# Designing a minibinder for ribosomal RNA large subunit methyltransferase H

The target is ribosomal RNA large subunit methyltransferase H from Bacillota. The site is a largely helical surface with adjoining loops, where hydrophobic side chains lie among charged ones.

Target sequence: MMKFEIYILQKKSQDPKTYQEAMGEYLKRLGAYAKVSVVYKKNAKQVEKILKEPGEHYHILPGRDSMTSPGLAQLINESSVQGISKFHFYIGDLGSEEAKPFHVSSFTQSGSLAGTIILEQIYRAYRILNHQPYHK

Starting binder, 85 residues: SALVDAAERLGFSEGVVAFIAFYLGILADERNARERLRRFRRLKRALEAALLPALTPAEQRLLLRGLEAVERRYEREARASPDSQ

Here is the predicted structure of the unmutated complex.
């Protein structure tokens, strides 16, 4: 079963309840497909050793070519075929280029909103991989 | 919904649009109309803070119109609903 760890790199967040509620709902729904967690880390220093772990490492950044749900589904499938079992997503100031850029929108977003967006994308990717319509 | 339509017209990423639609679905399951309005107002403030700074004034007006349309509907429902207390 694929593992996804989302690191929000800031002091313990007081993020809006709205985003935290949405993330909780996605985590519940994703439990049928994958092991997914969201973890707050104080800063980039607390993930230095994590960046050296096996698996894929992505830094969530604003960018023009935002990842699509079919694109992420293909990435997950190809990575699984190659024997990769874990994805790491970093949200916030990482201070290094060790992780590959991953674009979810064209503008900067709060940690919890970016976390909600990546969880939504993973969820839709698994619906595609399991040939299930997202709406309807 | 007017908000989802606005977000699509503004060209927000698939993820942002999907999040908005998803959270509106959460609000639709909230049976207390006054609580639904309260939760929507929290969403509205969160989206304004997150999305408006990157938009031109014309784009901001489009987003705000979508937010206000949904808010007005929930306000009417809160006034008319037997679940409103």
């Amino acid at each position: 079963m694929m593992k996804f760890e989302i690191y929000i790199l800031q002091k313990k967040s007081q993020d809006p309840k709205t985003y935290q509620e949405a993330m909780g709902e996605y985590l519940k729904r994703l439990g049928a497909y994958a092991k997914v967690s969201v973890v707050y880390k104080k800063n980039a220093k607390q993930v230095e050793k994590i960046l050296k772990e096996p698996g894929e490492h992505y830094h969530i950044l604003p960018g023009r070519d935002s990842m699509t749900s079919p694109g992420l589904a293909q990435l997950i499938n190809e990575s699984s075929v190659q024997g990769i079992s874990k994805f790491h997503f970093y949200i916030g100031d990482l201070g290094s280029e060790e992780a590959k850029p991953f674009h979810v929108s064209s503008f900067t977003q709060s940690g919890s909103l970016a976390g909600t967006i990546i969880l939504e994308q993973i969820y839709r990717a698994y619906r595609i991989l399991n040939h299930q319509p997202y709406h309807k | 919904s007017a908000l989802v339509d606005a977000a699509e017209r503004l060209g927000f990423s698939e993820g942002v649009v999907a999040f908005i639609a998803f959270y509106l679905g959460i609000l639709a399951d909230e049976r207390n109309a006054r609580e639904r309005l309260r939760r929507f107002r929290r969403l509205k403030r969160a989206l304004e803070a997150a999305l408006l700074p990157a938009l031109t004034p014309a784009e901001q007006r489009l987003l705000l119109r979508g937010l206000e349309a949904v808010e007005r509907r929930y306000e009417r429902e809160a006034r008319a609903s037997p679940d409103s207390q």

All structures and outcomes here are computed by a structural model, so they are plausible but untested by experiment.

Initially, the binder's helix 2 lays Val16 against target Ile117, Phe19 against target Tyr19, Ala22, Leu113 and Thr116, and Phe22 against target Glu25, Tyr26 and Arg29. Helix 3 reaches from target Glu21 and Thr18 to Phe107. Each mutant is made from, and compared with, the working design, meaning the best sequence so far.

## Side chains along the two helices

What is the call on V16L with L51I: keep, cut, or indifferent?

Result: Keep; predicted binding improves greatly. On helix 2, Leu16 retains valine's contact with target Ile117 and also reaches Phe107, while Ile51 on helix 3 meets Phe107 as leucine did. Binder Glu14 packs less against target Arg124. Bridging two hydrophobic residues may explain the gain, though this mutant cannot apportion the credit. Both mutations enter the working design.

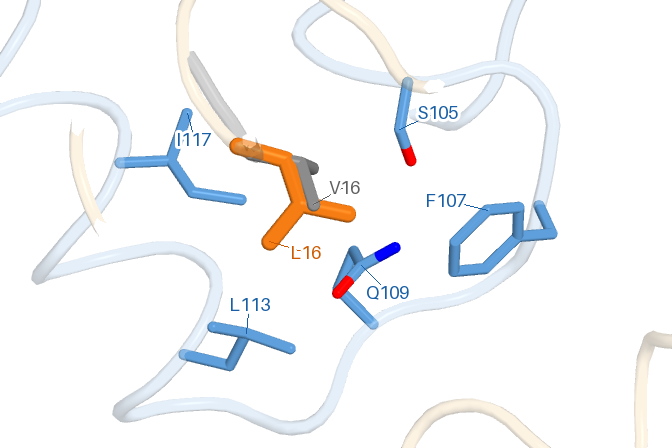
V16L, with the old side chain gray, the new one orange, and target residues including Phe107 and Ile117 blue. These views use one predicted model apiece and draw its polar contacts as dashes; a bond that most other predictions lack is treated as absent in the text.

Can the mutant carrying R42Q and L43Q out-bind the working design?

Result: No, it is predicted to fall far short. On helix 3, Arg42 rests against target Lys17 and Leu43 against target Thr18. With two glutamines, the binder cannot be placed reliably. Lost packing is a plausible cause, but either mutation could be responsible.

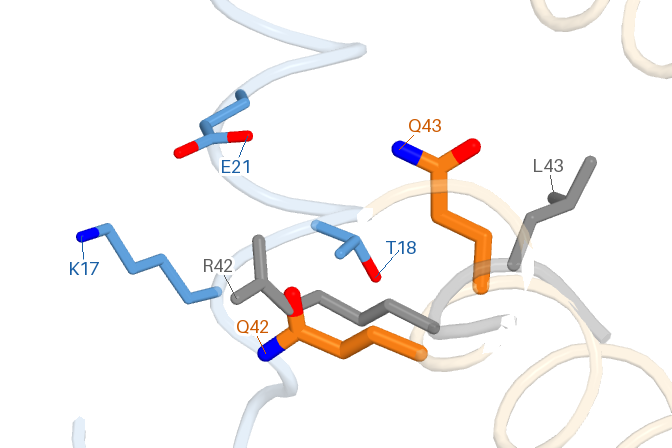
R42Q and L43Q beside target Lys17, Thr18 and Glu21.

How does I26L rate as a change to binding?

Result: Beneficial, the prediction says. Both isomers touch target Glu25 from helix 2, so the contacts do not explain the gain. Leu26 is carried forward.

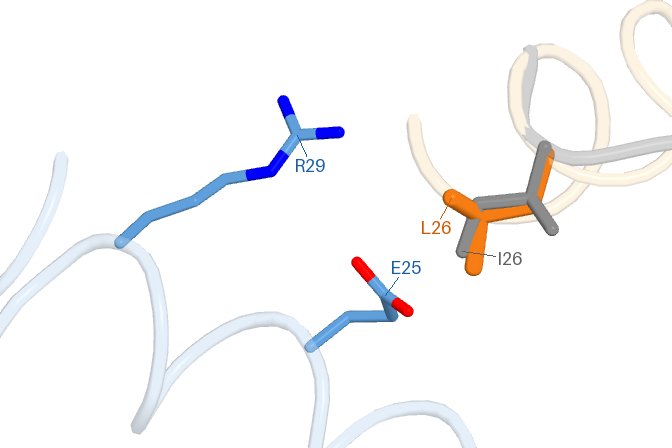
I26L with target Glu25 and Arg29.

Does F22D leave the target bound more firmly?

Result: No, much less firmly in the model. Phe22 on helix 2 spreads its ring across target Glu25, Tyr26 and Arg29, whereas aspartate yields no dependable complex. It probably gives up that broad packing while bringing a negative charge near Glu25.

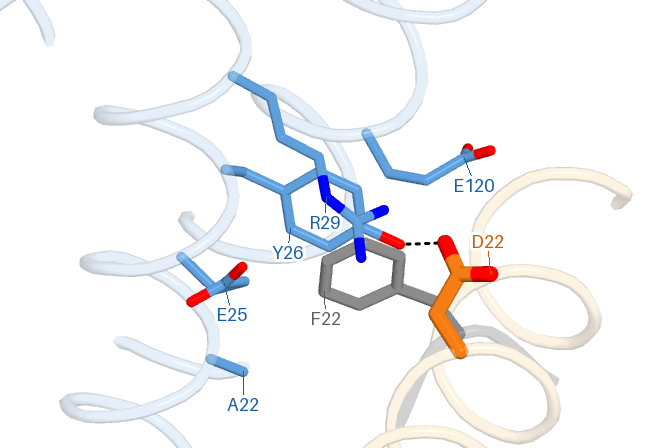
F22D among target Glu25, Tyr26 and Arg29.

Keep, cut, or indifferent: which describes G15I with A18K?

Result: Cut; computed binding worsens sharply. On helix 2, Gly15 grazes target Ile117, Glu120 and Gln121, and Ala18 sits against target Glu120. Lysine might seem a natural partner for that glutamate, yet the mutant has no trustworthy bound arrangement. One or both new side chains may crowd a closely approaching helix.

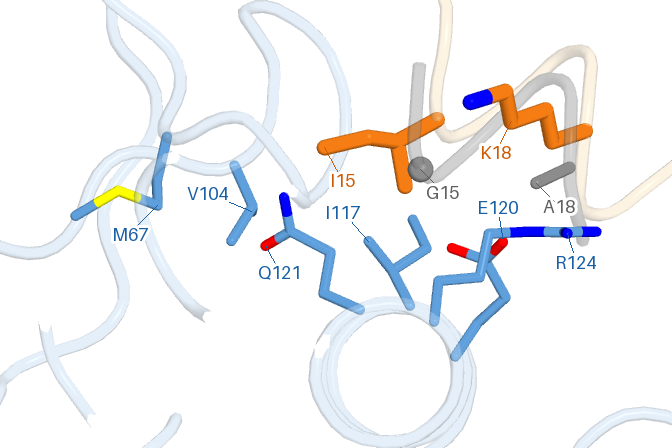
G15I and A18K near target Ile117, Glu120, Gln121 and Arg124.

Can the L47I mutant bind better than the working design?

Result: No, it is expected to be far weaker. Leucine and isoleucine at this helix 3 position both only brush target Tyr19, so the contacts leave the loss unexplained. Leucine's shape may help support the binder's own fold.

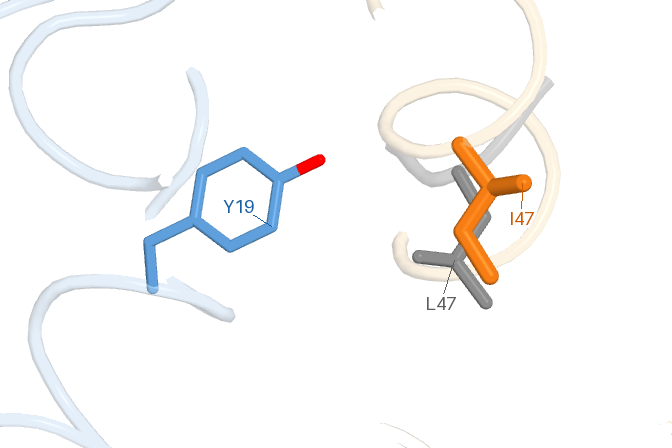
L47I next to target Tyr19.

How should L16V be rated for binding?

Result: Very harmful, by prediction. This reversal on helix 2 leaves Ile51 in place, isolating the value of Leu16. Valine still touches target Phe107 and Ile117 here, so leucine's advantage probably lies in how snugly it fits against them.

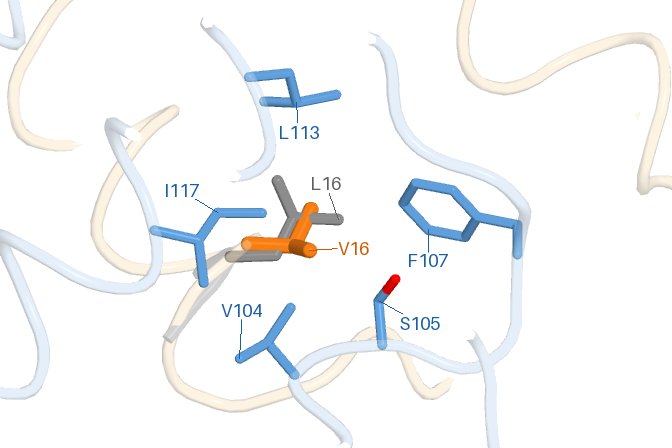
L16V facing target Phe107, Leu113 and Ile117.

Is the target held more firmly after A18M?

Result: No, the modelled hold is far weaker. Ala18 on helix 2 lies against target Glu120, and with methionine the binder's placement becomes uncertain. A long, nonpolar side chain may be hard to accommodate beside the target's charged Glu120 and Arg124.

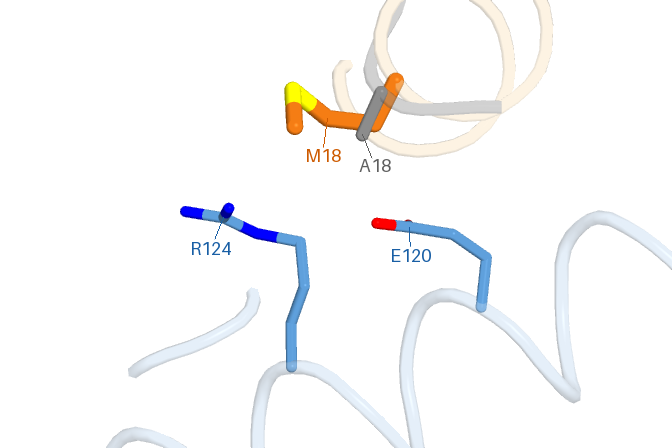
A18M alongside target Glu120 and Arg124.

## Helix 3 opposite target Pro16, Thr18 and Tyr19

What is the verdict on L43Y: keep, cut, or indifferent?

Result: Cut; predicted binding drops steeply. Binder Leu43 covers target Thr18, but the tyrosine mutant gives no reliable structure of the complex. One possibility is that its hydroxyl lands where it has neither room nor a hydrogen-bond partner.

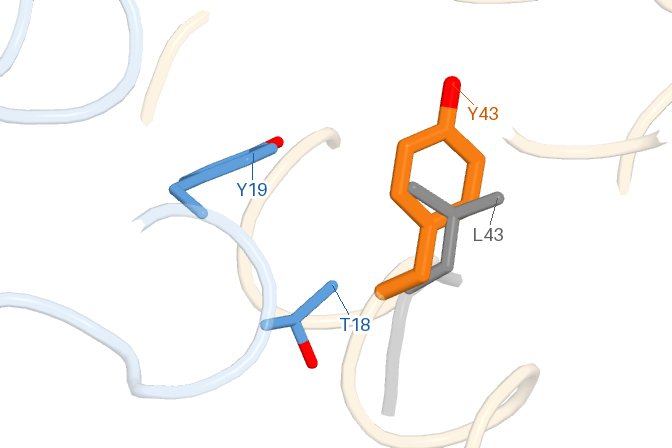
L43Y opposite target Thr18 and Tyr19.

Could L47A out-bind the working design?

Result: No, it trails far behind in the prediction. Binder Leu47 makes only glancing contact with target Tyr19, yet trimming it to alanine leaves the binding mode unresolved. Together with L47I, this suggests a supporting role that depends on both size and branching.

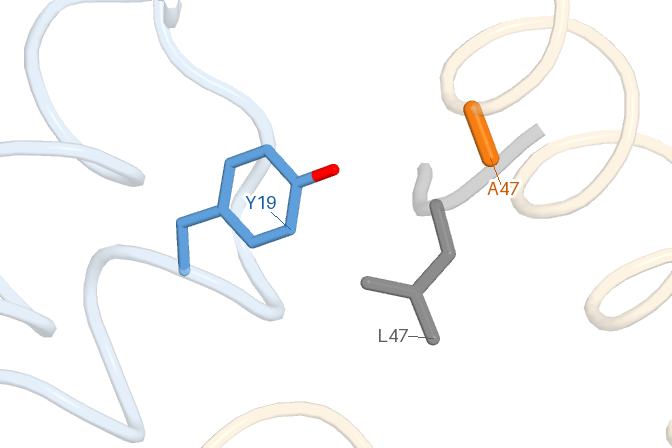
L47A close to target Tyr19.

What rating does A46L earn?

Result: Strongly harmful to computed binding. Binder Ala46 nestles against target Pro16 and Tyr19, and its backbone hydrogen-bonds to that tyrosine. Leucine keeps both packing partners and adds target Thr18, but the hydrogen bond disappears and binder Phe12 loses target Phe107. The added bulk seems to shift the binder, costing more than the new contact returns.

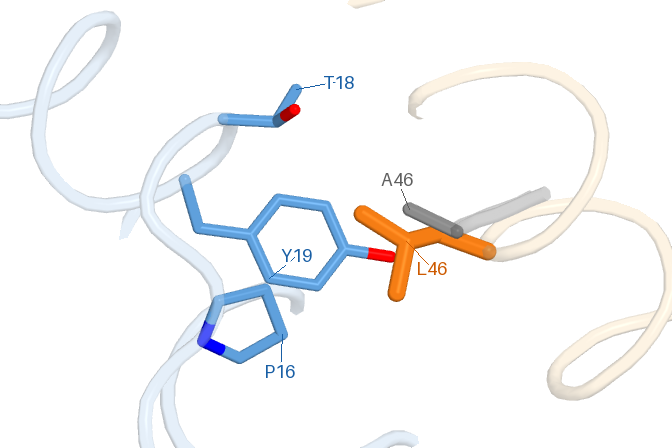
A46L with target Pro16, Thr18 and Tyr19.

## Helix 2 beside the target's charged residues

Does A18G give a firmer grip on the target?

Result: Yes, the predicted grip is much firmer. Where binder Ala18 presses on target Glu120, glycine only skims target Tyr26, Glu120 and Arg124. Glycine usually destabilizes a helix, but removing a nonpolar methyl group from this polar spot may let the surfaces settle together more comfortably. Gly18 joins the working design.

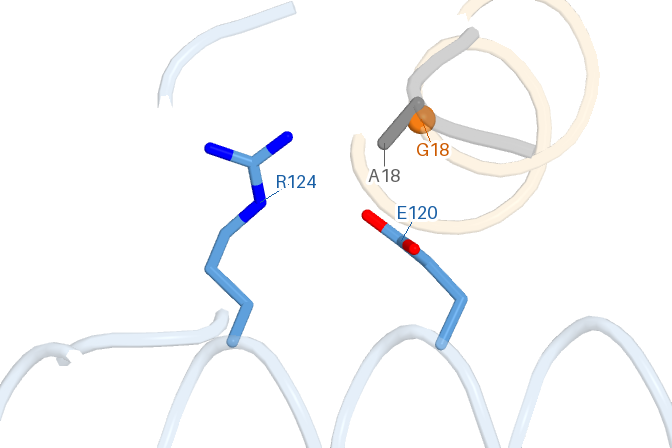
A18G near target Glu120 and Arg124.

Is F22Y one to keep, to cut, or to treat as indifferent?

Result: Cut; modelled binding is much worse. Tyrosine preserves the ring's contacts with target Glu25, Tyr26 and Arg29 and adds a hydrogen bond to Arg29, while binder Tyr23 gains target Ala22. These additions do not account for the decline. Perhaps stripping water from the hydroxyl costs more than its new bond repays.

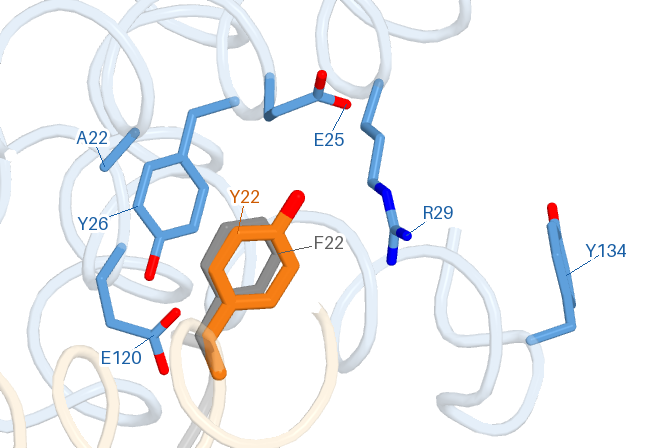
F22Y amid target Ala22, Glu25, Tyr26 and Arg29.

## Across the helical face and the target's Phe107 loop

Can the L43F mutant outdo the working design?

Result: No, the two tie in predicted binding, and Leu43 stays. Either side chain reaches from helix 3 to target Thr18. Since an aromatic ring is tolerated, the hydroxyl becomes the likelier source of tyrosine's trouble at this position.

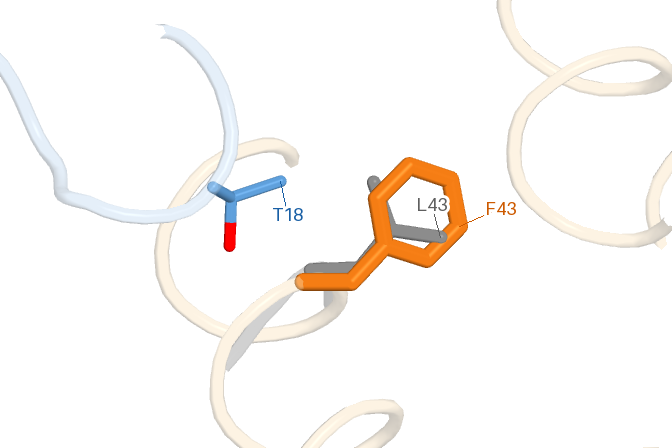
L43F beside target Thr18.

How does A50M rate as a modification?

Result: Harmful to binding, according to the model. Ala50 on helix 3 lies just within reach of target Tyr19, Phe107 and Leu113. Methionine makes fuller contact, against target Pro16, Tyr19, Ser110 and Leu113, so the loss is not evident from contacts alone. Fitting the flexible chain there may introduce strain.

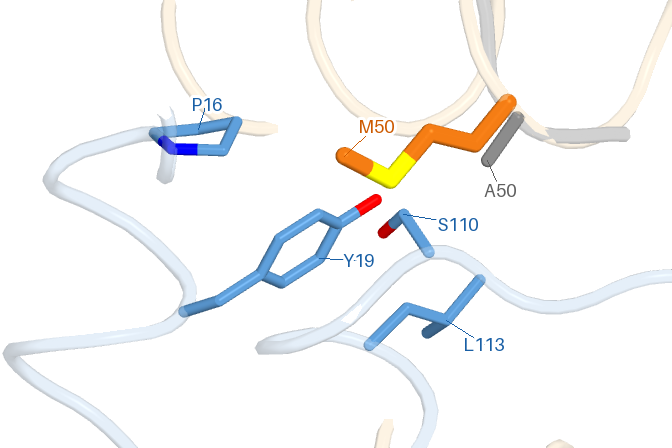
A50M among target Pro16, Tyr19, Ser110 and Leu113.

Would G18N hold the target more firmly?

Result: No, about as firmly in the prediction, so Gly18 remains. Asparagine turns glycine's light touch on helix 2 into packing against target Glu120, and binder Glu14 gains target Thr68. Size alone therefore cannot explain this position. A compact polar amide may suit the charged surroundings better than alanine or methionine does.

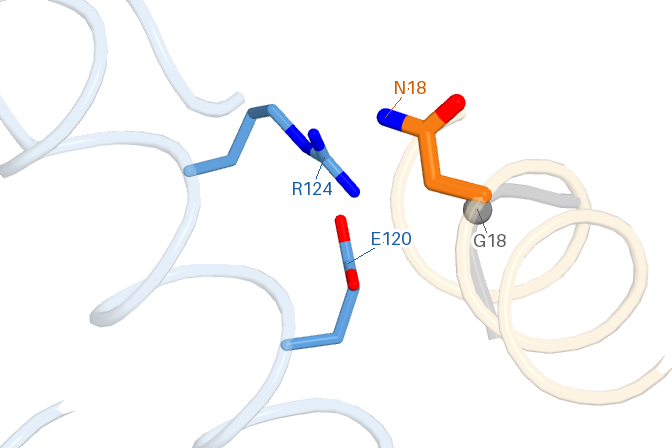
G18N facing target Glu120 and Arg124.

Which call fits L16W: keep, cut, or indifferent?

Result: Cut; expected binding falls heavily. From helix 2, tryptophan retains target Phe107 and Ile117 and adds Leu113. However, binder Phe19 loses target Leu113, binder Ala46 loses target Pro16, and binder Ile51 loses target Phe107. The large ring appears to overfill the space and displace other parts of the interface.

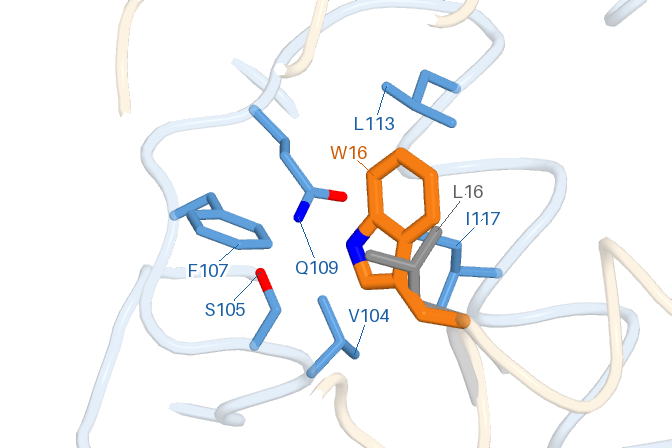
L16W with target Phe107, Leu113 and Ile117.

Can A54Y out-bind the working design?

Result: No, computed binding is about level, and Ala54 stays. Alanine on helix 3 touches target Phe107, and tyrosine extends to Thr108 as well. There seems to be room for a ring here, with no clear reward.

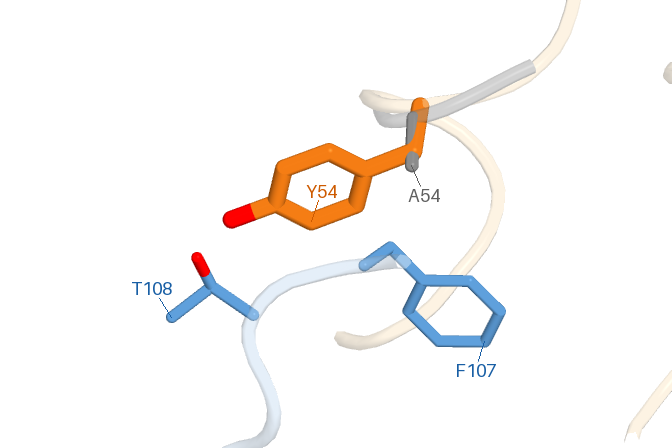
A54Y next to target Phe107 and Thr108.

## The interface as a whole

The best design overall carries V16L, A18G, I26L and L51I, and is predicted to bind far better than the starting binder.

Final sequence: SALVDAAERLGFSEGLVGFIAFYLGLLADERNARERLRRFRRLKRALEAAILPALTPAEQRLLLRGLEAVERRYEREARASPDSQ

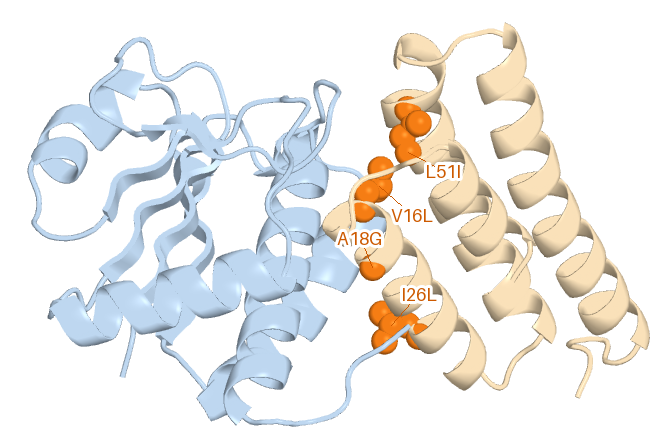
The final complex, with the target pale blue, the binder pale orange, and side chains that differ from the start as orange spheres.

The predictions favor a binder that covers the target's hydrophobic surface with closely fitted side chains. Binder Phe12, Leu16, Ile51 and Ala54 gather around target Phe107, with Leu16 also reaching target Ile117. Binder Phe19 spans target Tyr19, Ala22, Leu113 and Thr116, while binder Phe22 lies across target Glu25, Tyr26 and Arg29.

Polar contacts accompany this packing. Binder Ser13 hydrogen-bonds to the backbone of target Val104, and binder Glu14 to target Ser69. Target Glu21 forms a hydrogen bond with binder Tyr23 and a salt bridge with binder Arg39. None of these binder residues is mutated here, so their individual worth is unknown.

On helix 2, the predictions favor leucine at 16 and 26, phenylalanine at 22, and glycine or asparagine at 18. On helix 3, they favor leucine or phenylalanine at 43, alanine at 46 and 50, and leucine at 47, while 54 accepts alanine or tyrosine.

They argue against valine or tryptophan at binder position 16, alanine or methionine at 18, aspartate at 22, tyrosine at 22 or 43, extra bulk at 46 or 50, and shortening or rebranching Leu47. Several mutants touch more of the target yet have weaker predicted binding, so judge a side chain by its fit and by the contacts it lets the rest of the binder keep.